The target is a DJ-1/PfpI family protein from Mycoplasmatota, possibly a single domain of it: MKGLILLADYFEDIEALATNDLLRRAKISTELVSMTNSRTVMSQSGLKLQVRKLFSEIKFEDFDFLVIPGGKAVSVTHLESKDTQSAIQYFHENNKLICAICAAPAVLGKHGLLDGKKFTCFPSFEKYAPKGKYLPKKTVVQDGNIITSKAAGTTFDFAYKIISYLLGKDAAKRLSKEIYS

The starting design is a 63-residue minibinder: SEEELRRHEEAVAEARRILRAALAEYRRRVASGESTEESDERIFREADEKFDEAFRRHGGLPF

The site runs from the target's D9, Y10, M42 and K48, across a helical stretch bearing K72, S75, V76 and E80, to a loop and helix spanning F122 to Y128. The binder meets it with two helices and a C-terminal tail. Every structure here is computed, and every outcome is inferred from those structures, with nothing measured.

## Positions 16, 19 and 51

If we introduce R16→K, L19→F and F51→I, does predicted binding go down? No, it holds steady.

Lysine 16 still touches the target's E80 but lacks arginine's salt bridge there and its hydrogen bond to the S75 backbone. F19 trades target K72 for D9, while I51 stays against K72. New links from helix 2 to target K48 and Y10 may offset the losses. We keep the starting design.

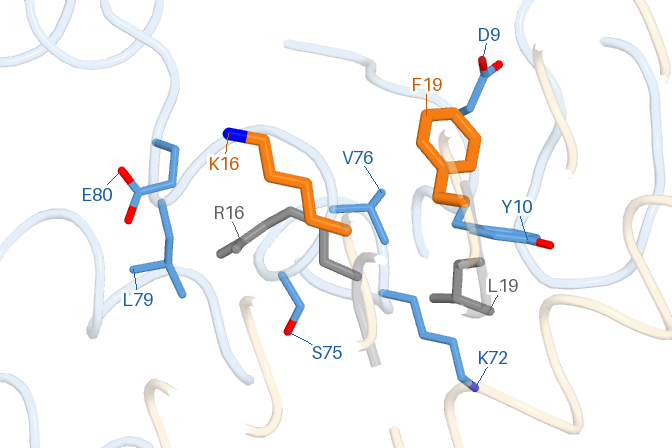
L19→F and R16→K near target Y10, V76 and E80, with old side chains gray, new ones orange and target residues blue. In every panel, a dashed line is a polar contact in that particular model; the description keeps to bonds found in a majority of the models.

## Positions 23 and 27

What is the verdict on L23→A with R27→Q: tighter, looser or the same? Looser, by prediction.

L23 lay against the target's D9 and Y10, and R27 paired with D9's negative charge. Less bulk and no charge plausibly weaken that grip, but the mutant has no reliable pose to inspect. We set it aside.

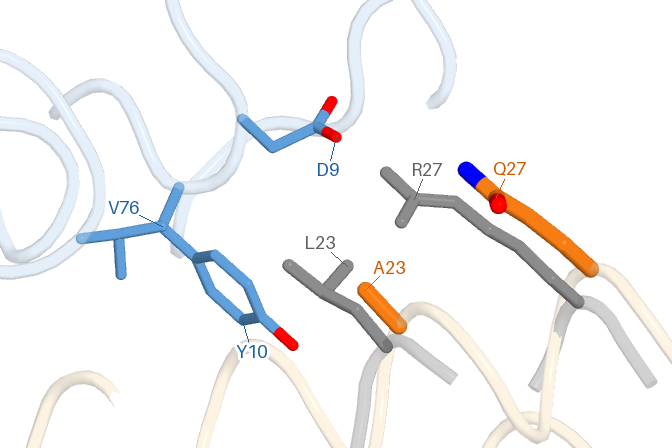
L23→A and R27→Q with target D9, Y10 and V76.

## Positions 8 and 19

In short, what should H8→Y with L19→G do? It is expected to enhance binding.

In helix 1, tyrosine 8 gives up histidine's hydrogen bond to target S124 but lays a larger ring against S124, F125 and K127. Glycine 19 only grazes target Y10 and V76, which leucine packed against. Binder V12 now reaches target Y128, and binder D40 pairs with target K48. Neither substitution can claim the credit alone, and both enter the best design so far.

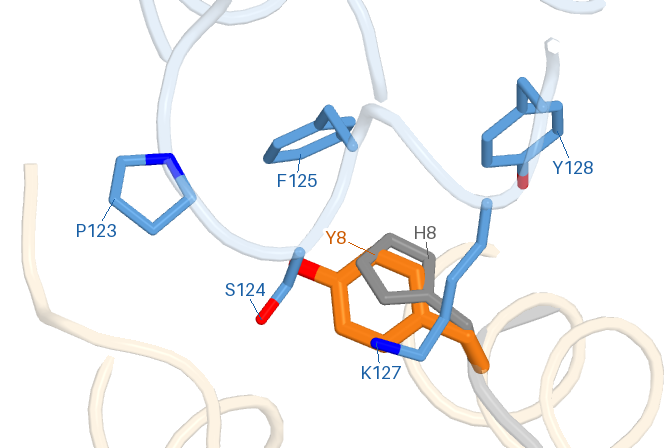
H8→Y beside target S124, F125, K127 and Y128.

## Positions 55 and 62

Would the binder do better or worse after F55→K and P62→S? Better, the prediction says.

Lysine 55, in helix 2, abandons phenylalanine's contact with target F125. In the tail, serine 62 settles against target F122, which proline only brushed. The binder's F63 backbone gains a hydrogen bond to target S75, and its R27 gains one to the target's T40 backbone. Removing a rigid proline may let the tail reseat. Both substitutions carry forward.

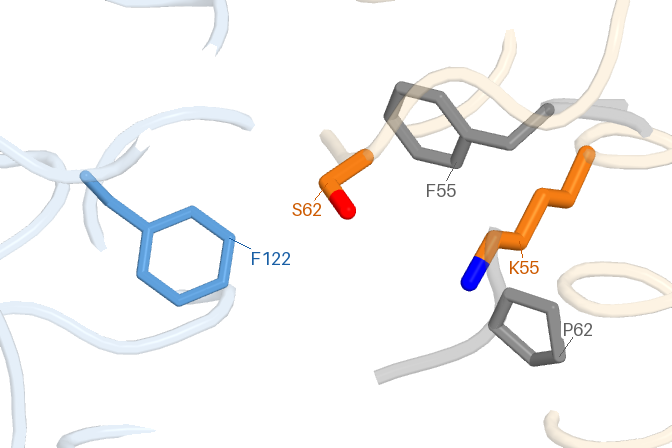
P62→S and F55→K with target F122, the old binder overlaid on the new pose.

## Positions 5, 35 and 61

Say we engineer in L5→F, S35→A and L61→F: gain, loss or no real change? A predicted gain.

F5 covers the same target residues as leucine, K127 and Y128, perhaps better with its flat ring. Loop position 35 makes no lasting contact either way, and F61 only skims target S124 and K127. The binder's S62 backbone now hydrogen-bonds to S124. All three substitutions join the best design so far.

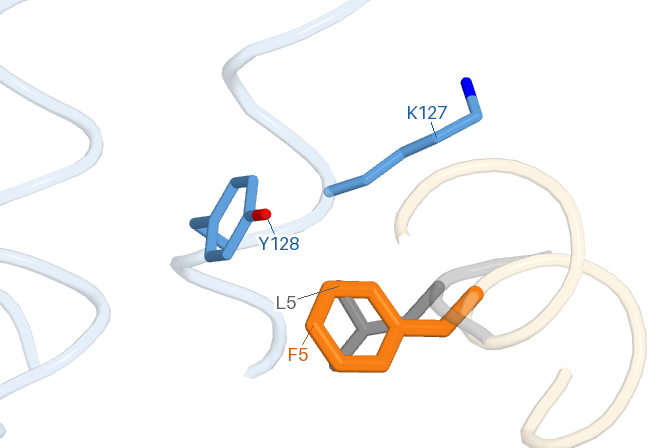
L5→F beside target K127 and Y128.

## Positions 9 and 26

Do E9→F and Y26→H damage binding? They do; predicted binding suffers badly.

F9 rests on target Y128, but binder F5 loses that contact. The smaller H26 leaves target M42 and K48, where tyrosine sat. The binder's R16 and R27 also lose their salt bridges, so one new aromatic contact seems poor compensation. We keep neither substitution.

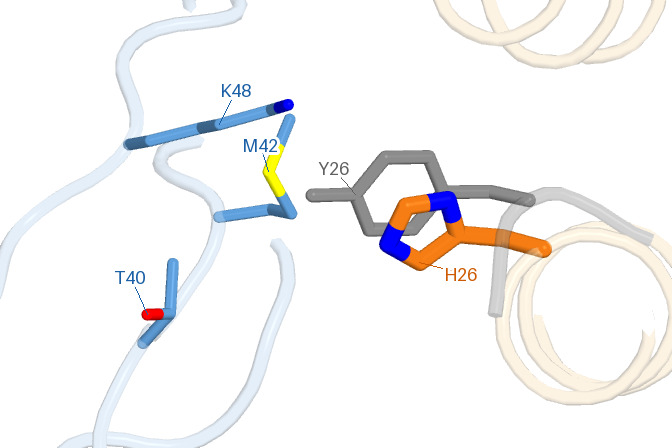
Y26→H near target T40, M42 and K48.

## Positions 40 and 61

If we try D40→W and F61→N, does predicted binding go down? Yes, it drops.

Tryptophan 40, in helix 2, touches target M42 and bonds to the G46 backbone, but cannot replace aspartate's salt bridge with K48. Binder F44 loses M42, and N61 merely grazes target S124. Charge may serve better than bulk at 40, though the tail changes too. The mutant is dropped.

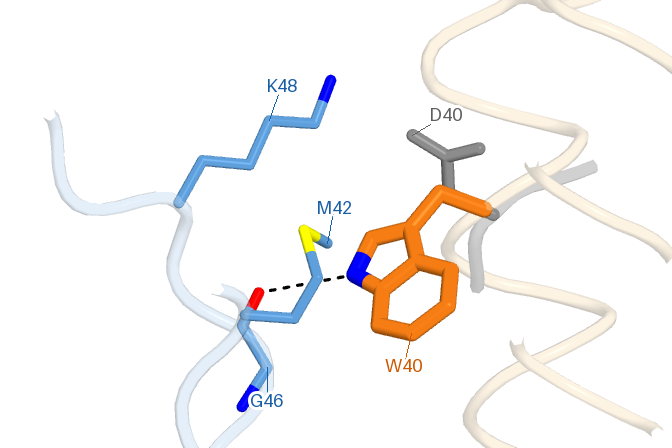
D40→W with target M42, G46 and K48.

## Positions 23 and 63

Tighter, looser or the same with L23→M and F63→Y? The predicted verdict is looser.

M23 keeps target D9 and Y10 and adds M42, while Y63 retains the backbone bond to target S75. The visible loss is the bond from binder S62 to target S124. These contacts do not clearly explain the decline, and neither substitution stays.

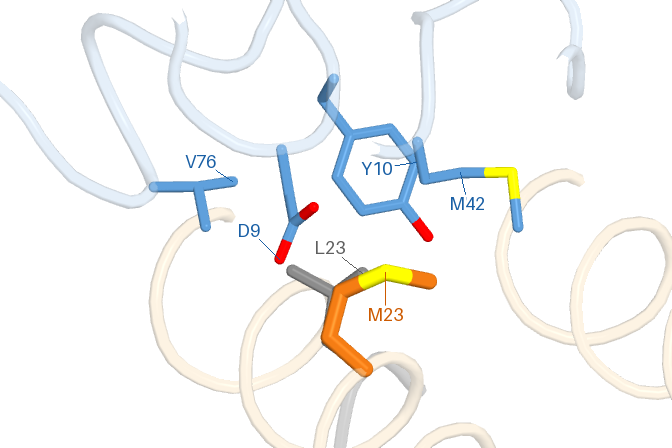
L23→M among target D9, Y10, M42 and V76.

## Positions 61 and 63

What effect should we expect from F61→M with F63→N? They are expected to diminish binding greatly.

M61 makes no lasting contact, and N63 loses the backbone bond to target S75, only brushing P123. Binder S62 lets go of target F122 and S124, and binder Y8 leaves F125. Without its two rings, the tail appears to come loose. We discard this mutant.

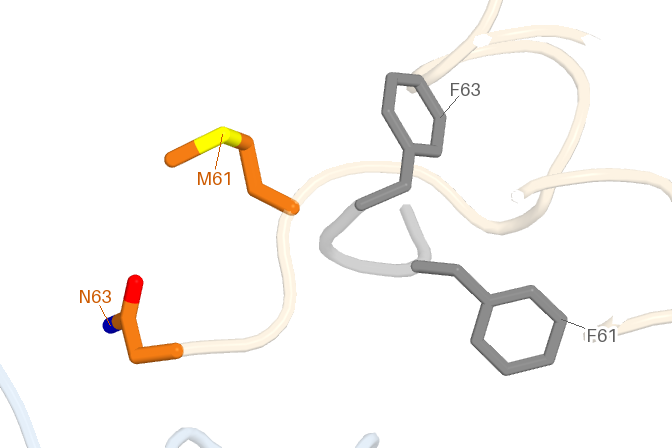
F63→N and F61→M, the old binder overlaid on the new pose, with no target residue close enough to draw.

## Positions 5 and 27

Is the binder better or worse off after F5→I and R27→V? Much worse, according to the prediction.

I5 loses target Y128 and only skims K127 and P130. Valine 27, short and uncharged, supplies neither arginine's salt bridge to target D9 nor its bond to the T40 backbone. The interface seems to weaken at both ends, and neither substitution is kept.

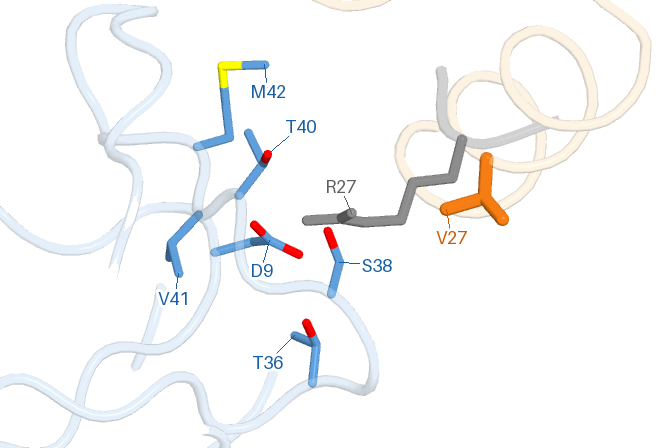
R27→V near target D9 and T40.

## Positions 9 and 27

Suppose we build in E9→D and R27→Q: gain, loss or no real change? A predicted loss.

The binder's new aspartate hydrogen-bonds to target Y128, but Q27 scarcely reaches the target's D9 and loses T40. Every mutant lacking R27 has fared worse, suggesting that its length and charge matter, although it never changes alone. The best design so far stands.

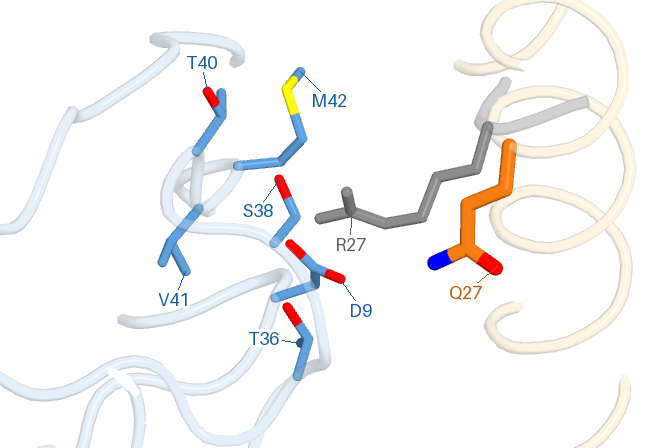
R27→Q near target D9 and T40.

## Positions 8 and 26

Do Y8→L and Y26→F harm the interaction? They don't; predicted binding is stable.

L8 keeps target S124, K127 and Y128, and binder F61 picks up the F125 contact it drops. F26 sits on target M42 and K48 as tyrosine did, so the hydroxyl looks dispensable. The tail loses its backbone bonds to target S124 and S75, which cautions us against treating either as essential. With no clear gain, we keep both tyrosines.

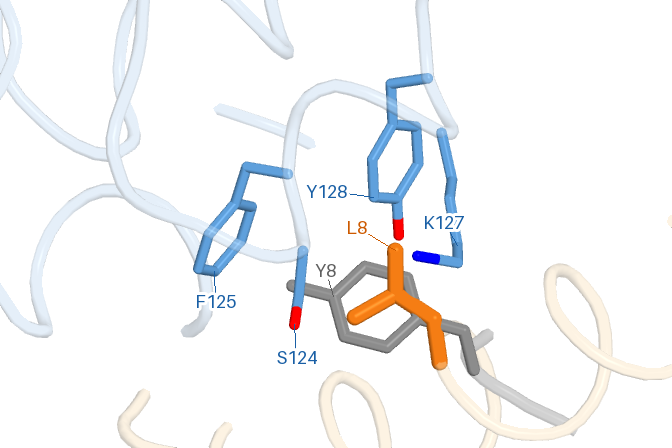
Y8→L beside target S124, F125, K127 and Y128.

## Positions 16, 62 and 63

If we introduce R16→L, S62→L and F63→V, does predicted binding fall? Yes, steeply.

Leucine cannot reproduce R16's salt bridge to target E80 or its bond to the S75 backbone. Meanwhile, the tail residues that met target F122, S124 and S75 both change shape. No trustworthy pose emerges, so the cause remains uncertain. All three are rejected.

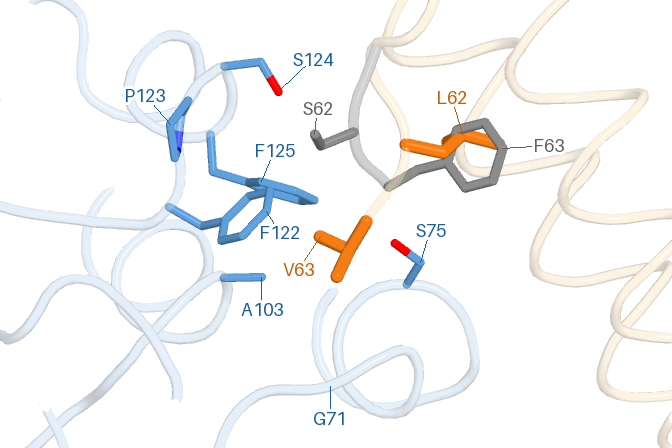
F63→V and S62→L with target S75, F122, S124 and F125.

## Positions 8 and 63

How do we call Y8→E with F63→Y: tighter, looser or the same? Far looser, as modelled.

E8 hydrogen-bonds to target S124 but loses F125 and K127, putting a charge where tyrosine or leucine offered nonpolar surface. Y63 reaches target K72, F122 and F125, yet binder S62 loses F122 and S124. The tail's new contacts apparently do not cover the cost, and we keep neither substitution.

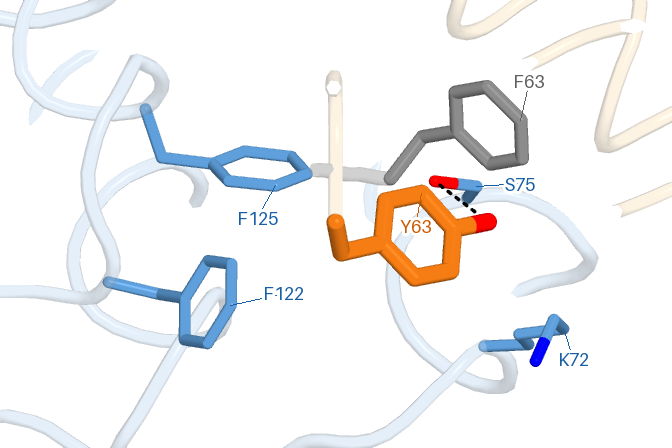
F63→Y with target K72, S75, F122 and F125, the old binder overlaid on the new pose.

## Positions 23 and 63 again

Briefly, what should L23→Q with F63→T do? It is expected to reduce binding.

Q23 exchanges leucine's packing on target D9 and Y10 for a hydrogen bond to D9. T63 adds a bond to target K72, while binder S62 loses its bond to S124. Polar groups must shed water to form such bonds, which may leave little profit. This mutant is not retained.

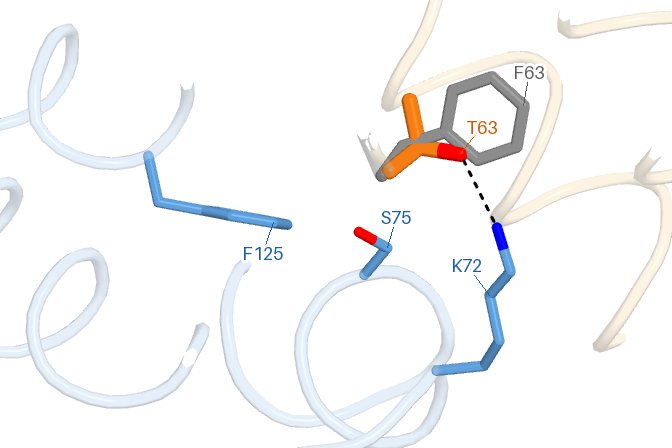
F63→T near target K72, S75 and F125.

## Positions 20, 44 and 62

Better or worse after R20→K, F44→L and S62→A? Neither; predicted binding is similar.

K20 loses arginine's bond to the target's V76 backbone, while L44 still covers target Y10 and M42. A62 keeps both target F122 and the bond to S124, which comes from the binder's backbone and needs no serine hydroxyl. The best design so far is unchanged.

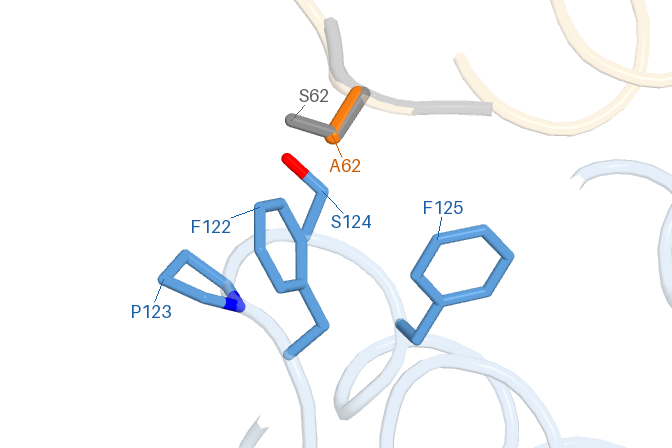
S62→A beside target F122, P123 and S124.

## Positions 4, 26 and 51

Say we make E4→A, Y26→E and F51→L: gain, loss or little change? A large predicted loss.

A4 forfeits the salt bridge to target K127. E26 forms one with target K48 but gives up tyrosine's packing on M42 and K48, and L51 keeps target K72 while losing Y10. Binder R16 also loses its salt bridge to target E80. The blame cannot be divided, and none of the three stays.

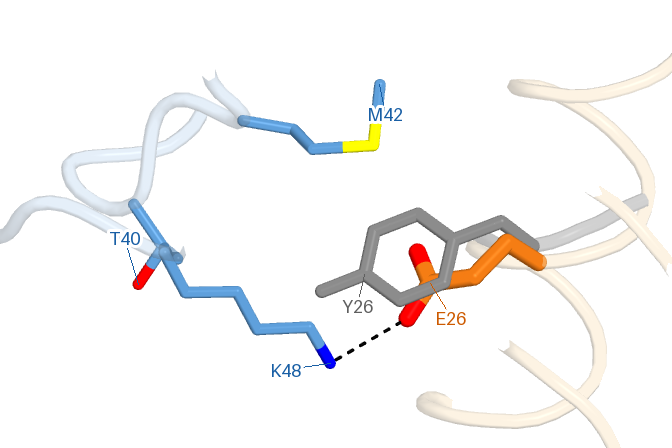
Y26→E near target T40, M42 and K48.

## Positions 9 and 19

Are E9→Y and G19→M harmful? They are; predicted binding suffers severely.

Y9, like glutamate, hardly meets target Y128. M19 adds contacts with target Y10 and V76, but binder F5, Y8 and R16 lose, respectively, target Y128, F125 and the E80 salt bridge. Helix 1 may have shifted. E9→F came with similar losses, so methionine need not be the culprit. We keep neither substitution.

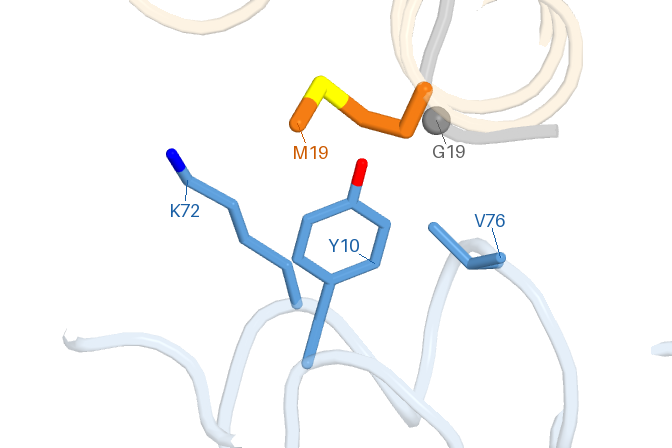
G19→M with target Y10, K72 and V76.

## What the target wants

The best design overall carries L5→F, H8→Y, L19→G, S35→A, F55→K, L61→F and P62→S. It is predicted to bind far better than the start, with a confidently modelled interface.

Its sequence is: SEEEFRRYEEAVAEARRIGRAALAEYRRRVASGEATEESDERIFREADEKFDEAKRRHGGFSF

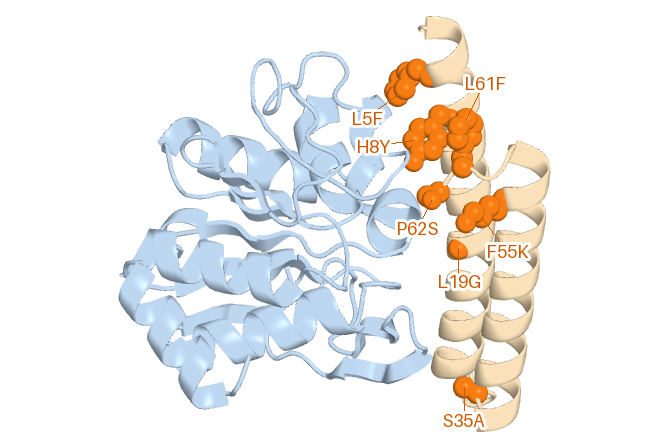
The final complex, target pale blue and binder pale orange, with side chains that differ from the start as orange spheres.

The predictions favor nonpolar packing along helix 1: phenylalanine at 5 and tyrosine or leucine at 8 against the target's K127 and Y128, leucine at 23 against its Y10, and tyrosine or phenylalanine at 26 against its M42 and K48. In helix 2, phenylalanine or leucine at 44 covers target Y10 and M42.

Around that packing they favor complementary charges, pairing binder E4, R16, R27 and D40 with target K127, E80, D9 and K48, respectively. Lysine at 16 is tolerated in one combination. The tail fares best with a small residue at 62, serine or alanine, between phenylalanines at 61 and 63.

They disfavor aromatics at binder position 9, glutamate at 8, histidine or glutamate at 26, and replacing L23, R27 or F63. Because substitutions always come in groups, each preference is an inference about how that position works with the rest.